# Designing a minibinder against a putative pterin-4-alpha-carbinolamine dehydratase

The surface the binder covers is formed by a helix, a neighboring strand and nearby loops of the target, a putative pterin-4-alpha-carbinolamine dehydratase from Spirochaetaceae. The 63-residue binder lays its first helix against the target's helix and pairs its second strand with the target's strand. All structures and binding effects here are computed, not measured, and may be mistaken.

Target sequence: MDKLHMQQCKPCRGDEPALTQDEIELFLEQVPAWKLYQAQEGPRITRGFSFDDFSQALSFTDRVGQLAEQQGHHPRITTEWGKVEVSWWTHKISGLHTNDFIMASRTDKLYDEFSGAAS

Starting binder sequence: GEEEEFLEKFLREFERLAKLAKRLIKRILKKNPNKKMKIVFEIEFEKDPDGSYPNPRMTIYFD

Backbone model:
Amino acid sequence: MDKLHMQQCKPCRGDEPALTQDEIELFLEQVPAWKLYQAQEGPRITRGFSFDDFSQALSFTDRVGQLAEQQGHHPRITTEWGKVEVSWWTHKISGLHTNDFIMASRTDKLYDEFSGAAS
Amino acid sequence: GEEEEFLEKFLREFERLAKLAKRLIKRILKKNPNKKMKIVFEIEFEKDPDGSYPNPRMTIYFD
Repeated sequence: MDKLHMQQCKPCRGDEPALTQDEIELFLEQVPAWKLYQAQEGPRITRGFSFDDFSQALSFTDRVGQLAEQQGHHPRITTEWGKVEVSWWTHKISGLHTNDFIMASRTDKLYDEFSGAAS
Repeated sequence: GEEEEFLEKFLREFERLAKLAKRLIKRILKKNPNKKMKIVFEIEFEKDPDGSYPNPRMTIYFD
């Protein structure tokens, strides 16, 4: 019952510590398709999603936007024909928070449900 | 020809990206009127090395 995609994002306080490398590695085991990326402002997690056409990529982008609005946490989204890339991080702490992994897991579930995804 | 087919497809895809951006911007700013966003559209007209034309792409940032 502690699966990430079942959890709700909580507001992140600016004074909360970012996840440690050990904590990040444990969370990544639960979202294995996501990769750690070191940006100038701190670490991010990212995943590319493939689709058969542009319409599906657009629809997925809209669904991720709806998810972000529902949870009050927003990603970087890059959309092009047949491909969407999504990155999560927490700007307030210049790093990764549990919310980022919750959103990654929810993004994965969205993809699984989308147009019978991966089948 | 081939160039005309590419241009028509490209413009249709770009228009759809712009409409999506508009919808997302309106939704987010309604709840967060002071939210800072950066939206980037990338357009290239040179063929990729494999001979295909590039697609338009859109990136949304919250920074």

Each step makes substitutions in the binder and is compared with the baseline, the best design up to that point.

## The helix near the target's Glu69

What does Ile28His do to a helix position that only grazes the target's His74? It is predicted to strengthen binding greatly, and it enters the baseline. The histidine packs against the target's Glu69 and His74 and hydrogen-bonds to both. A ring that can donate and accept hydrogen bonds probably suits this polar patch better than a hydrocarbon side chain.

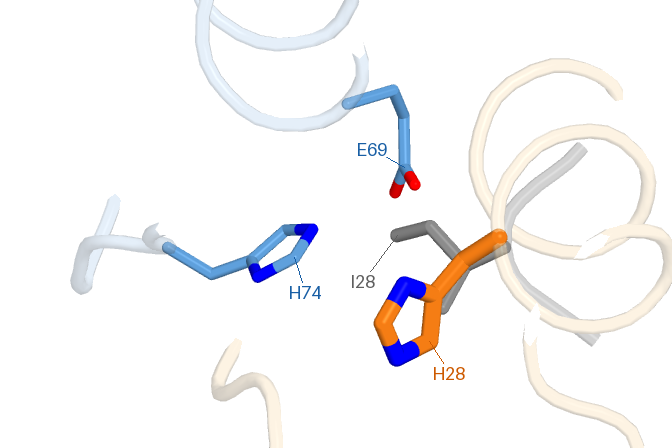
Ile28His beside the target's Glu69 and His74, with the old side chain gray, the new one orange and target residues blue. The close-ups each come from a single predicted structure, whose polar contacts are dashed; the description keeps to bonds found in a majority of the models.

What follows from Arg27Ala, where the arginine forms a salt bridge with the target's Asp62, hydrogen-bonds to its backbone and lies against Gln66 and Glu69? The design ranks far lower. Alanine makes no lasting contact, and the binder's His28 loses its hydrogen bond to the target's His74. Leaving this stretch of target helix uncovered may also unsettle the neighboring histidine.

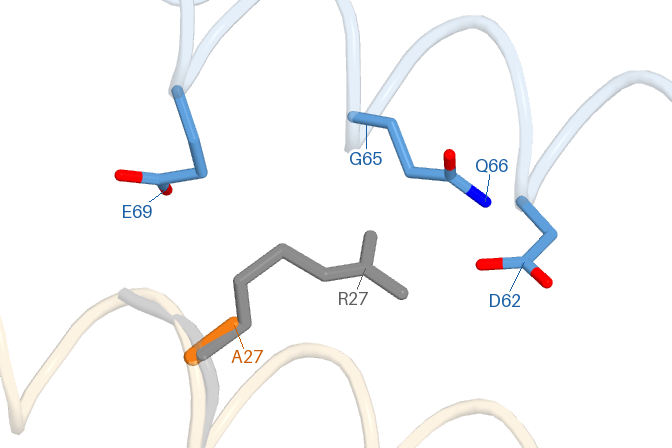
Arg27Ala with the target's Asp62, Gly65, Gln66 and Glu69.

## Across the helix and strand

How does Arg16Glu + Pro56Arg + Phe62Met fare? Arg16 rests on the target's Phe54 and Leu58 and hydrogen-bonds to Ser55, loop residue Pro56 skims Thr79 and Glu80, and Phe62 covers His74 and Pro75. The combination is predicted to be very damaging. Arg56 reaches the target's Phe54 and Trp81, but Glu16 only brushes Leu58, and Met62 keeps His74 without Pro75. The binder's Leu17 also leaves the target's Thr79, and the bond between His28 and the target's His74 disappears. These losses may add up, though no single substitution can be blamed.

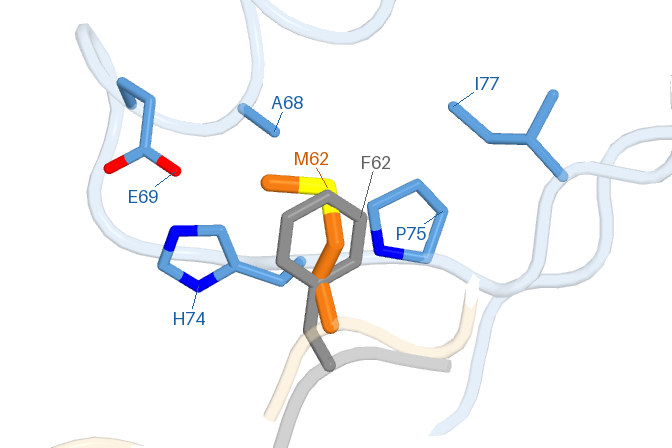
Phe62Met with the target's Ala68, Glu69, His74, Pro75 and Ile77.

What happens with Leu20Ser, at a leucine seated against the target's Leu58, Thr61 and Asp62? Binding is predicted to weaken sharply, and the binder can no longer be placed reliably on the target. A small polar serine probably leaves a gap where leucine supplies nonpolar bulk in the middle of the helix contact.

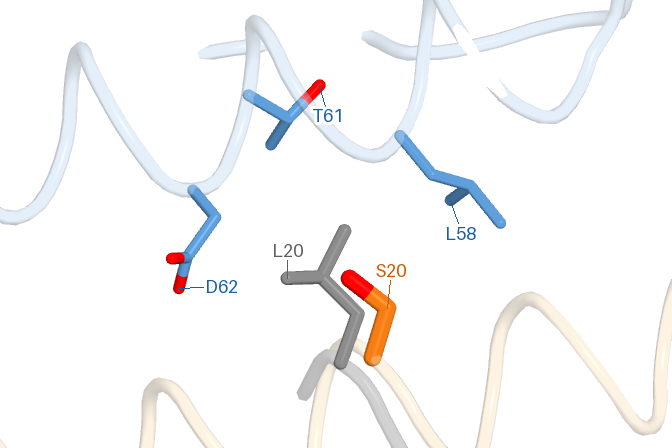
Leu20Ser with the target's Leu58, Thr61 and Asp62.

On the strand, Arg57 lies over the target's Thr78 and Glu80 and forms a salt bridge with the latter, so what does Arg57Tyr bring? It ranks far lower. Tyrosine covers the same residues but cannot pair with the glutamate's charge. A flexible, positive side chain seems to suit this spot better than a neutral ring.

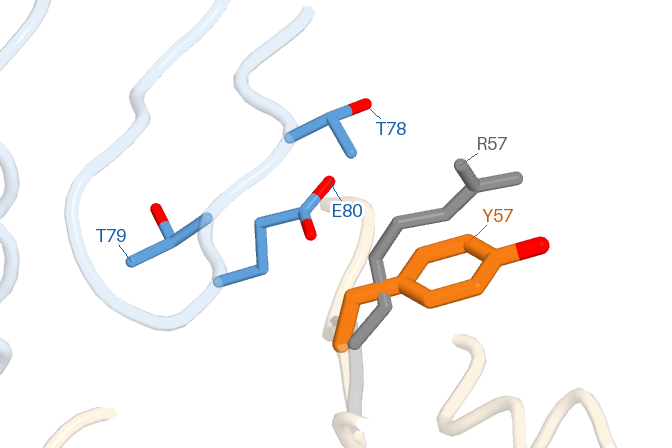
Arg57Tyr with the target's Thr78, Thr79 and Glu80.

What is the effect of Phe62Tyr, which adds a hydroxyl to the ring resting on the target's His74 and Pro75? It is predicted to be advantageous and joins His28 in the baseline. Tyrosine keeps the same partners, while the binder's Arg27 loses its hydrogen bond to the backbone of the target's Asp62. The hydroxyl may suit the polar surroundings, but no new contact accounts for the gain.

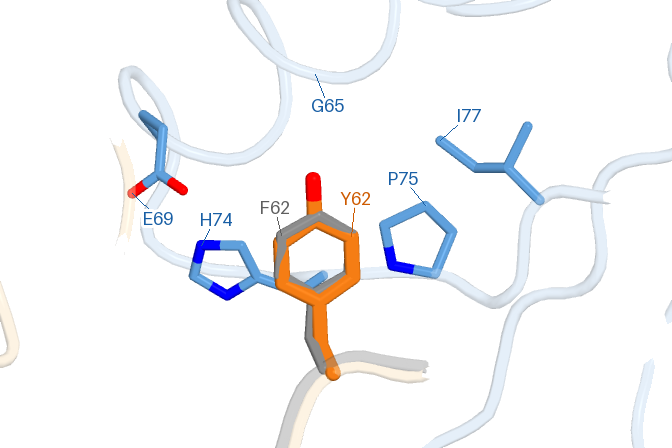
Phe62Tyr with the target's Gly65, Glu69, His74, Pro75 and Ile77.

How does Arg23Lys affect a helix position that forms a salt bridge with the target's Asp62? The ranking is about level, so the baseline keeps arginine. Lysine preserves the bridge and also packs against the aspartate, and the binder's Arg27 regains its backbone hydrogen bond. The two positive side chains appear interchangeable here.

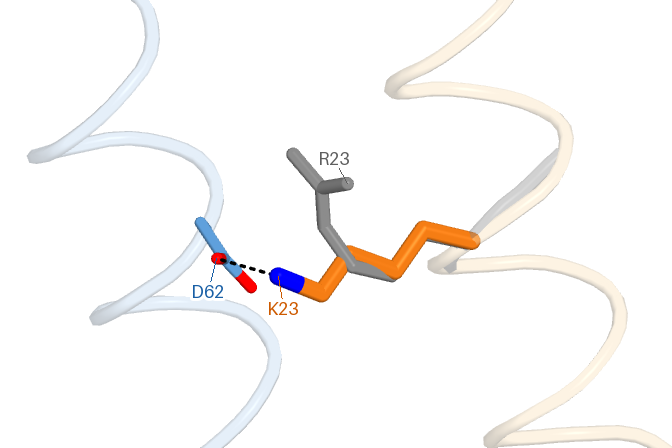
Arg23Lys with the target's Asp62.

## Around the target's Phe54 and strand

What comes of Leu17Trp + Asn55Leu + Met58Gln? Leu17 contacts the target's Phe54 and Thr79, loop residue Asn55 rests on Trp81, and Met58 pairs backbone to backbone with Thr79. The set is predicted to be severely damaging, and it yields no dependable model of the complex. Tryptophan might crowd the site, or glutamine might bring polarity to a nonpolar region, but the three effects cannot be separated.

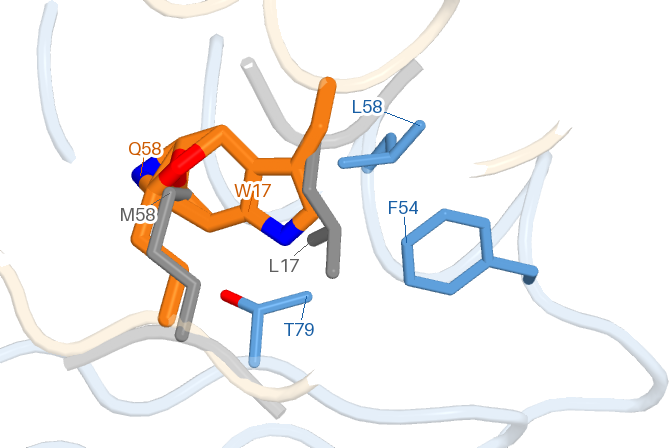
Leu17Trp and Met58Gln with the target's Phe54, Leu58 and Thr79.

And Leu17Ile, which reshapes the side chain touching the target's Phe54 and Thr79 without changing its size? This design ranks lower. Isoleucine contacts the target's Phe54 and Leu58 but not Thr79. Branching close to the backbone probably keeps it from reaching across to the target's strand.

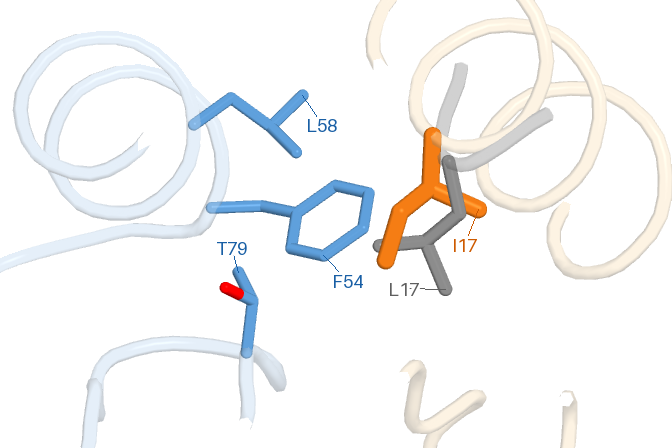
Leu17Ile with the target's Phe54, Leu58 and Thr79.

Where does Glu13Tyr + Leu17Ile + Leu24Gly lead? Glu13 rests on the target's Phe54, Leu17 on Phe54 and Thr79, and Leu24 lightly touches Thr61, Asp62 and Gly65. Predicted binding is much weaker. Tyr13 adds contact with the target's Trp81, but Ile17 holds only Phe54 and Gly24 has no stable partner. The binder's Asn32 gains a hydrogen bond to the target's Glu69, while His28 loses its bond to His74. Isoleucine is already unfavorable alone, and glycine may add to the cost by loosening the helix.

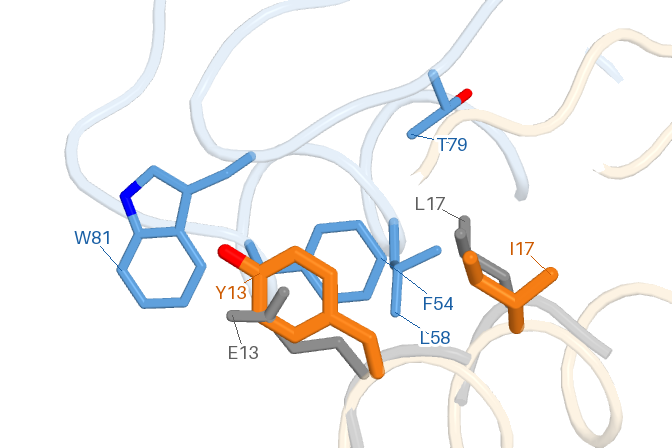
Leu17Ile and Glu13Tyr with the target's Phe54, Leu58, Thr79 and Trp81.

Tyr61 on the binder's strand leans on the target's Arg76, so how does Tyr61Glu compare? It is predicted to be tolerated, with no real gain, and is not carried forward. Glutamate touches the target's Trp89 instead and forms no salt bridge with Arg76. Opposite charges near each other evidently need not pair.

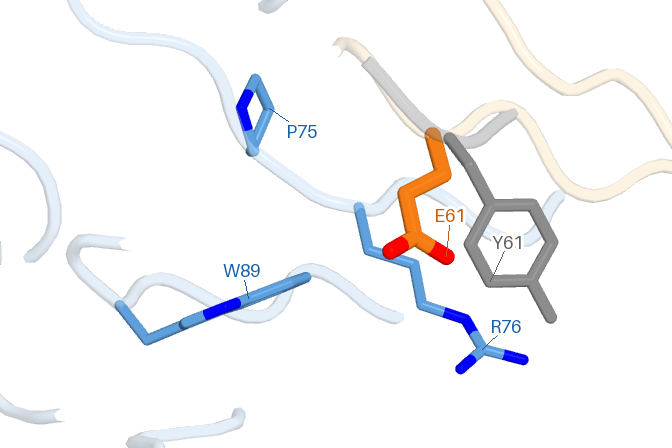
Tyr61Glu with the target's Pro75, Arg76 and Trp89.

What does Arg16Gln + Leu17Phe + Arg23Lys do? Arg16 lies on the target's Phe54 and Leu58 and hydrogen-bonds to Ser55, Leu17 meets Phe54 and Thr79, and Arg23 pairs with Asp62. The design ranks higher, and all three substitutions enter the baseline. Gln16 keeps the packing without the hydrogen bond, Phe17 spans the target's Phe54, Leu58 and Thr79, and Lys23 keeps the salt bridge. The binder's Asn55 shifts from the target's Trp81 to a hydrogen bond with Glu80, and Arg27 recovers its backbone bond. Since Arg23Lys alone is neutral, the gain probably involves position 16 or 17. Fuller packing by phenylalanine is plausible, but no step isolates it.

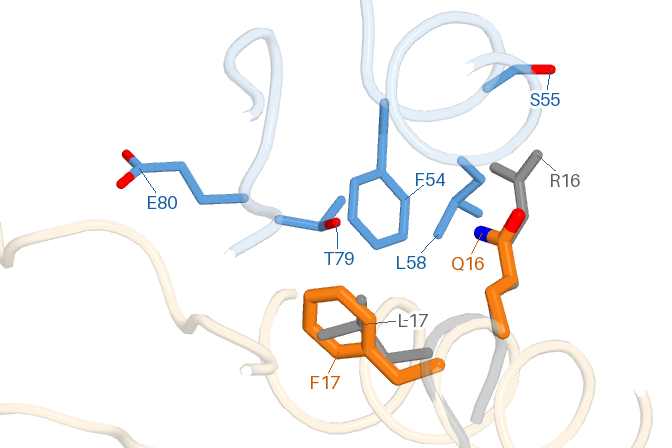
Leu17Phe and Arg16Gln with the target's Phe54, Ser55, Leu58, Thr79 and Glu80.

What changes with Ile60Val, where isoleucine both packs against the target's Ile77 and pairs with its backbone? The ranking hardly moves, and isoleucine stays. Valine loses the packing but retains the backbone hydrogen bonding, which suggests that strand pairing matters more here than the extra carbon.

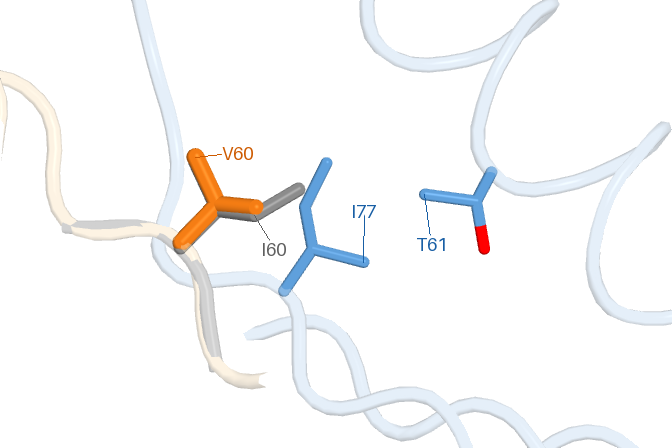
Ile60Val with the target's Thr61 and Ile77.

## The rim and the target's Asp62

What about Lys23Arg, reverting the lysine that packs and pairs with the target's Asp62? The step is predicted to be neutral, so lysine remains. Arginine keeps the salt bridge without the packing, and the binder's Arg27 loses its backbone hydrogen bond. This agrees with the earlier exchange in the other direction.

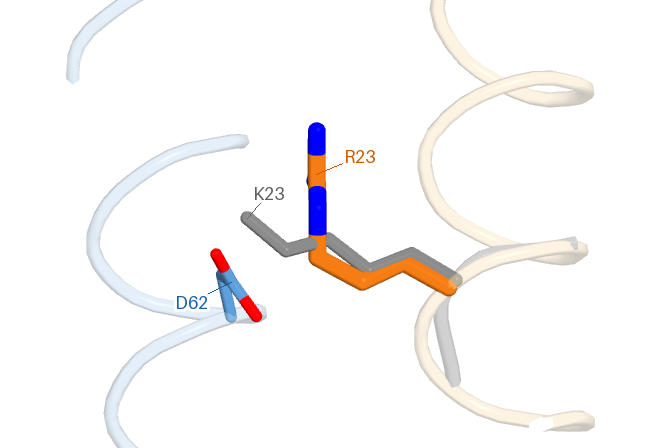
Lys23Arg with the target's Asp62.

How does Asp63Gln play out at the binder's last residue, which has no settled contact with the target? It ranks about the same and is not adopted. Glutamine just grazes the target's His91, probably too lightly to matter.

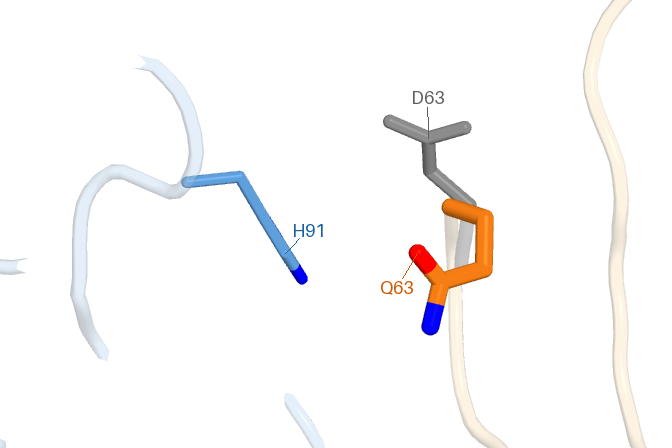
Asp63Gln with the target's His91.

What does Lys9Tyr do early in the helix, where lysine only skims the target's Trp81? Predicted binding is essentially unchanged, and the baseline stands. Tyrosine makes equally slight contact, so the position seems too peripheral for the rings to pack together.

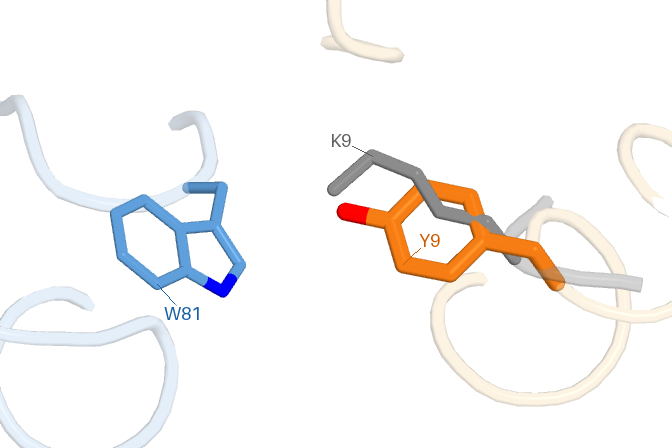
Lys9Tyr with the target's Trp81.

What results from Tyr61Trp, enlarging the ring that lies on the target's Arg76? It is predicted to be tolerated without improving on tyrosine, which is kept. Tryptophan touches both Arg76 and Trp89 of the target. With glutamate also accepted, this position appears to have little side-chain preference.

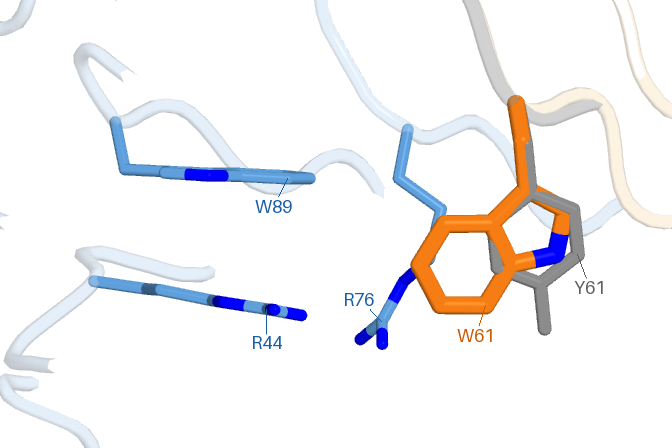
Tyr61Trp with the target's Arg44, Arg76 and Trp89.

How does Arg27Thr fare, replacing the arginine that bonds to the target's Asp62 and covers Gln66 and Glu69? It ranks roughly level with the baseline, which is retained. Threonine keeps only the packing on the target's Glu69, so the salt bridge looks dispensable. That packing, and the undisturbed bonds of the binder's His28, may separate it from alanine, although alanine was tried on an earlier baseline.

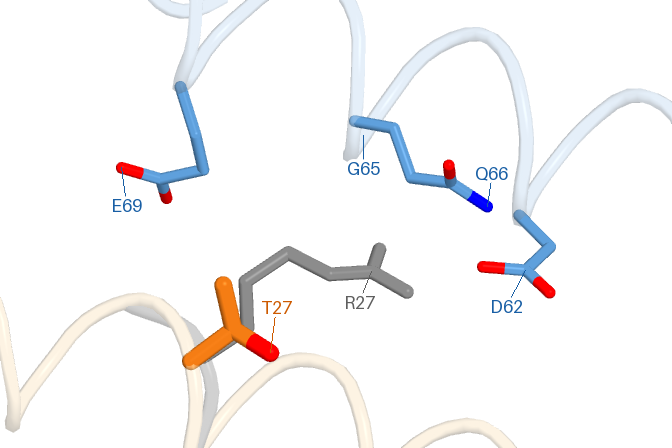
Arg27Thr with the target's Asp62, Gly65, Gln66 and Glu69.

What happens when Lys23Leu removes the charge paired with the target's Asp62? Predicted binding stays about the same, and lysine is kept. Leucine scarcely reaches the aspartate, and the binder's Arg27 loses its backbone hydrogen bond but keeps its salt bridge. Either that bridge suffices or charge pairing here contributes little.

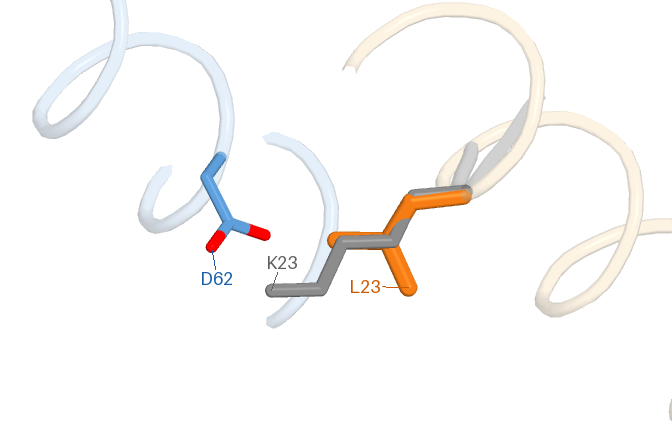
Lys23Leu with the target's Asp62.

## What the target wants from a binder

The best design carries Arg16Gln + Leu17Phe + Arg23Lys + Ile28His + Phe62Tyr. It ranks far higher than the start, and its interface is predicted with confidence.

Final binder sequence: GEEEEFLEKFLREFEQFAKLAKKLIKRHLKKNPNKKMKIVFEIEFEKDPDGSYPNPRMTIYYD

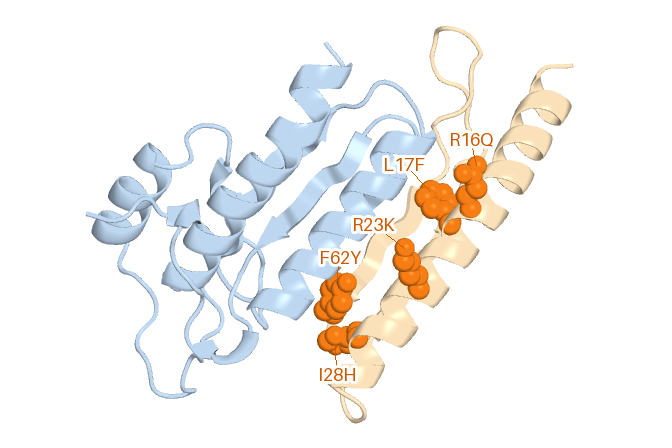
The whole final complex, with the target pale blue, the binder pale orange and side chains that differ from the start as orange spheres.

On the binder's helix, the predictions favor a nonpolar center: leucine at 20 against the target's Leu58, Thr61 and Asp62, and a side chain at 17 that reaches from Phe54 to Thr79, as leucine and phenylalanine do. Further along, they favor histidine at 28, hydrogen-bonded to the target's Glu69 and His74, which gives the largest gain from a single substitution. Position 27 appears to need contact with the target's Glu69 more than a charge.

On the strand, the favored designs pair the backbone of binder residues 58 and 60 with the target's Thr79 and Ile77, and place tyrosine at 62 over His74 and Pro75. Arginine is preferred to tyrosine at 57, near the target's Glu80, though the final model shows packing there without a steady salt bridge, so the role of charge is uncertain.

Binder positions 9, 23, 60, 61 and 63 accept the alternatives tried. The predictions argue against serine at 20, alanine at 27, isoleucine at 17 and tyrosine at 57, and they suggest avoiding changes that cost His28 its hydrogen bond to the target's His74. They do not favor losing both of the salt bridges to the target's Asp62 or keeping both, since that double loss is untested and either one can go alone.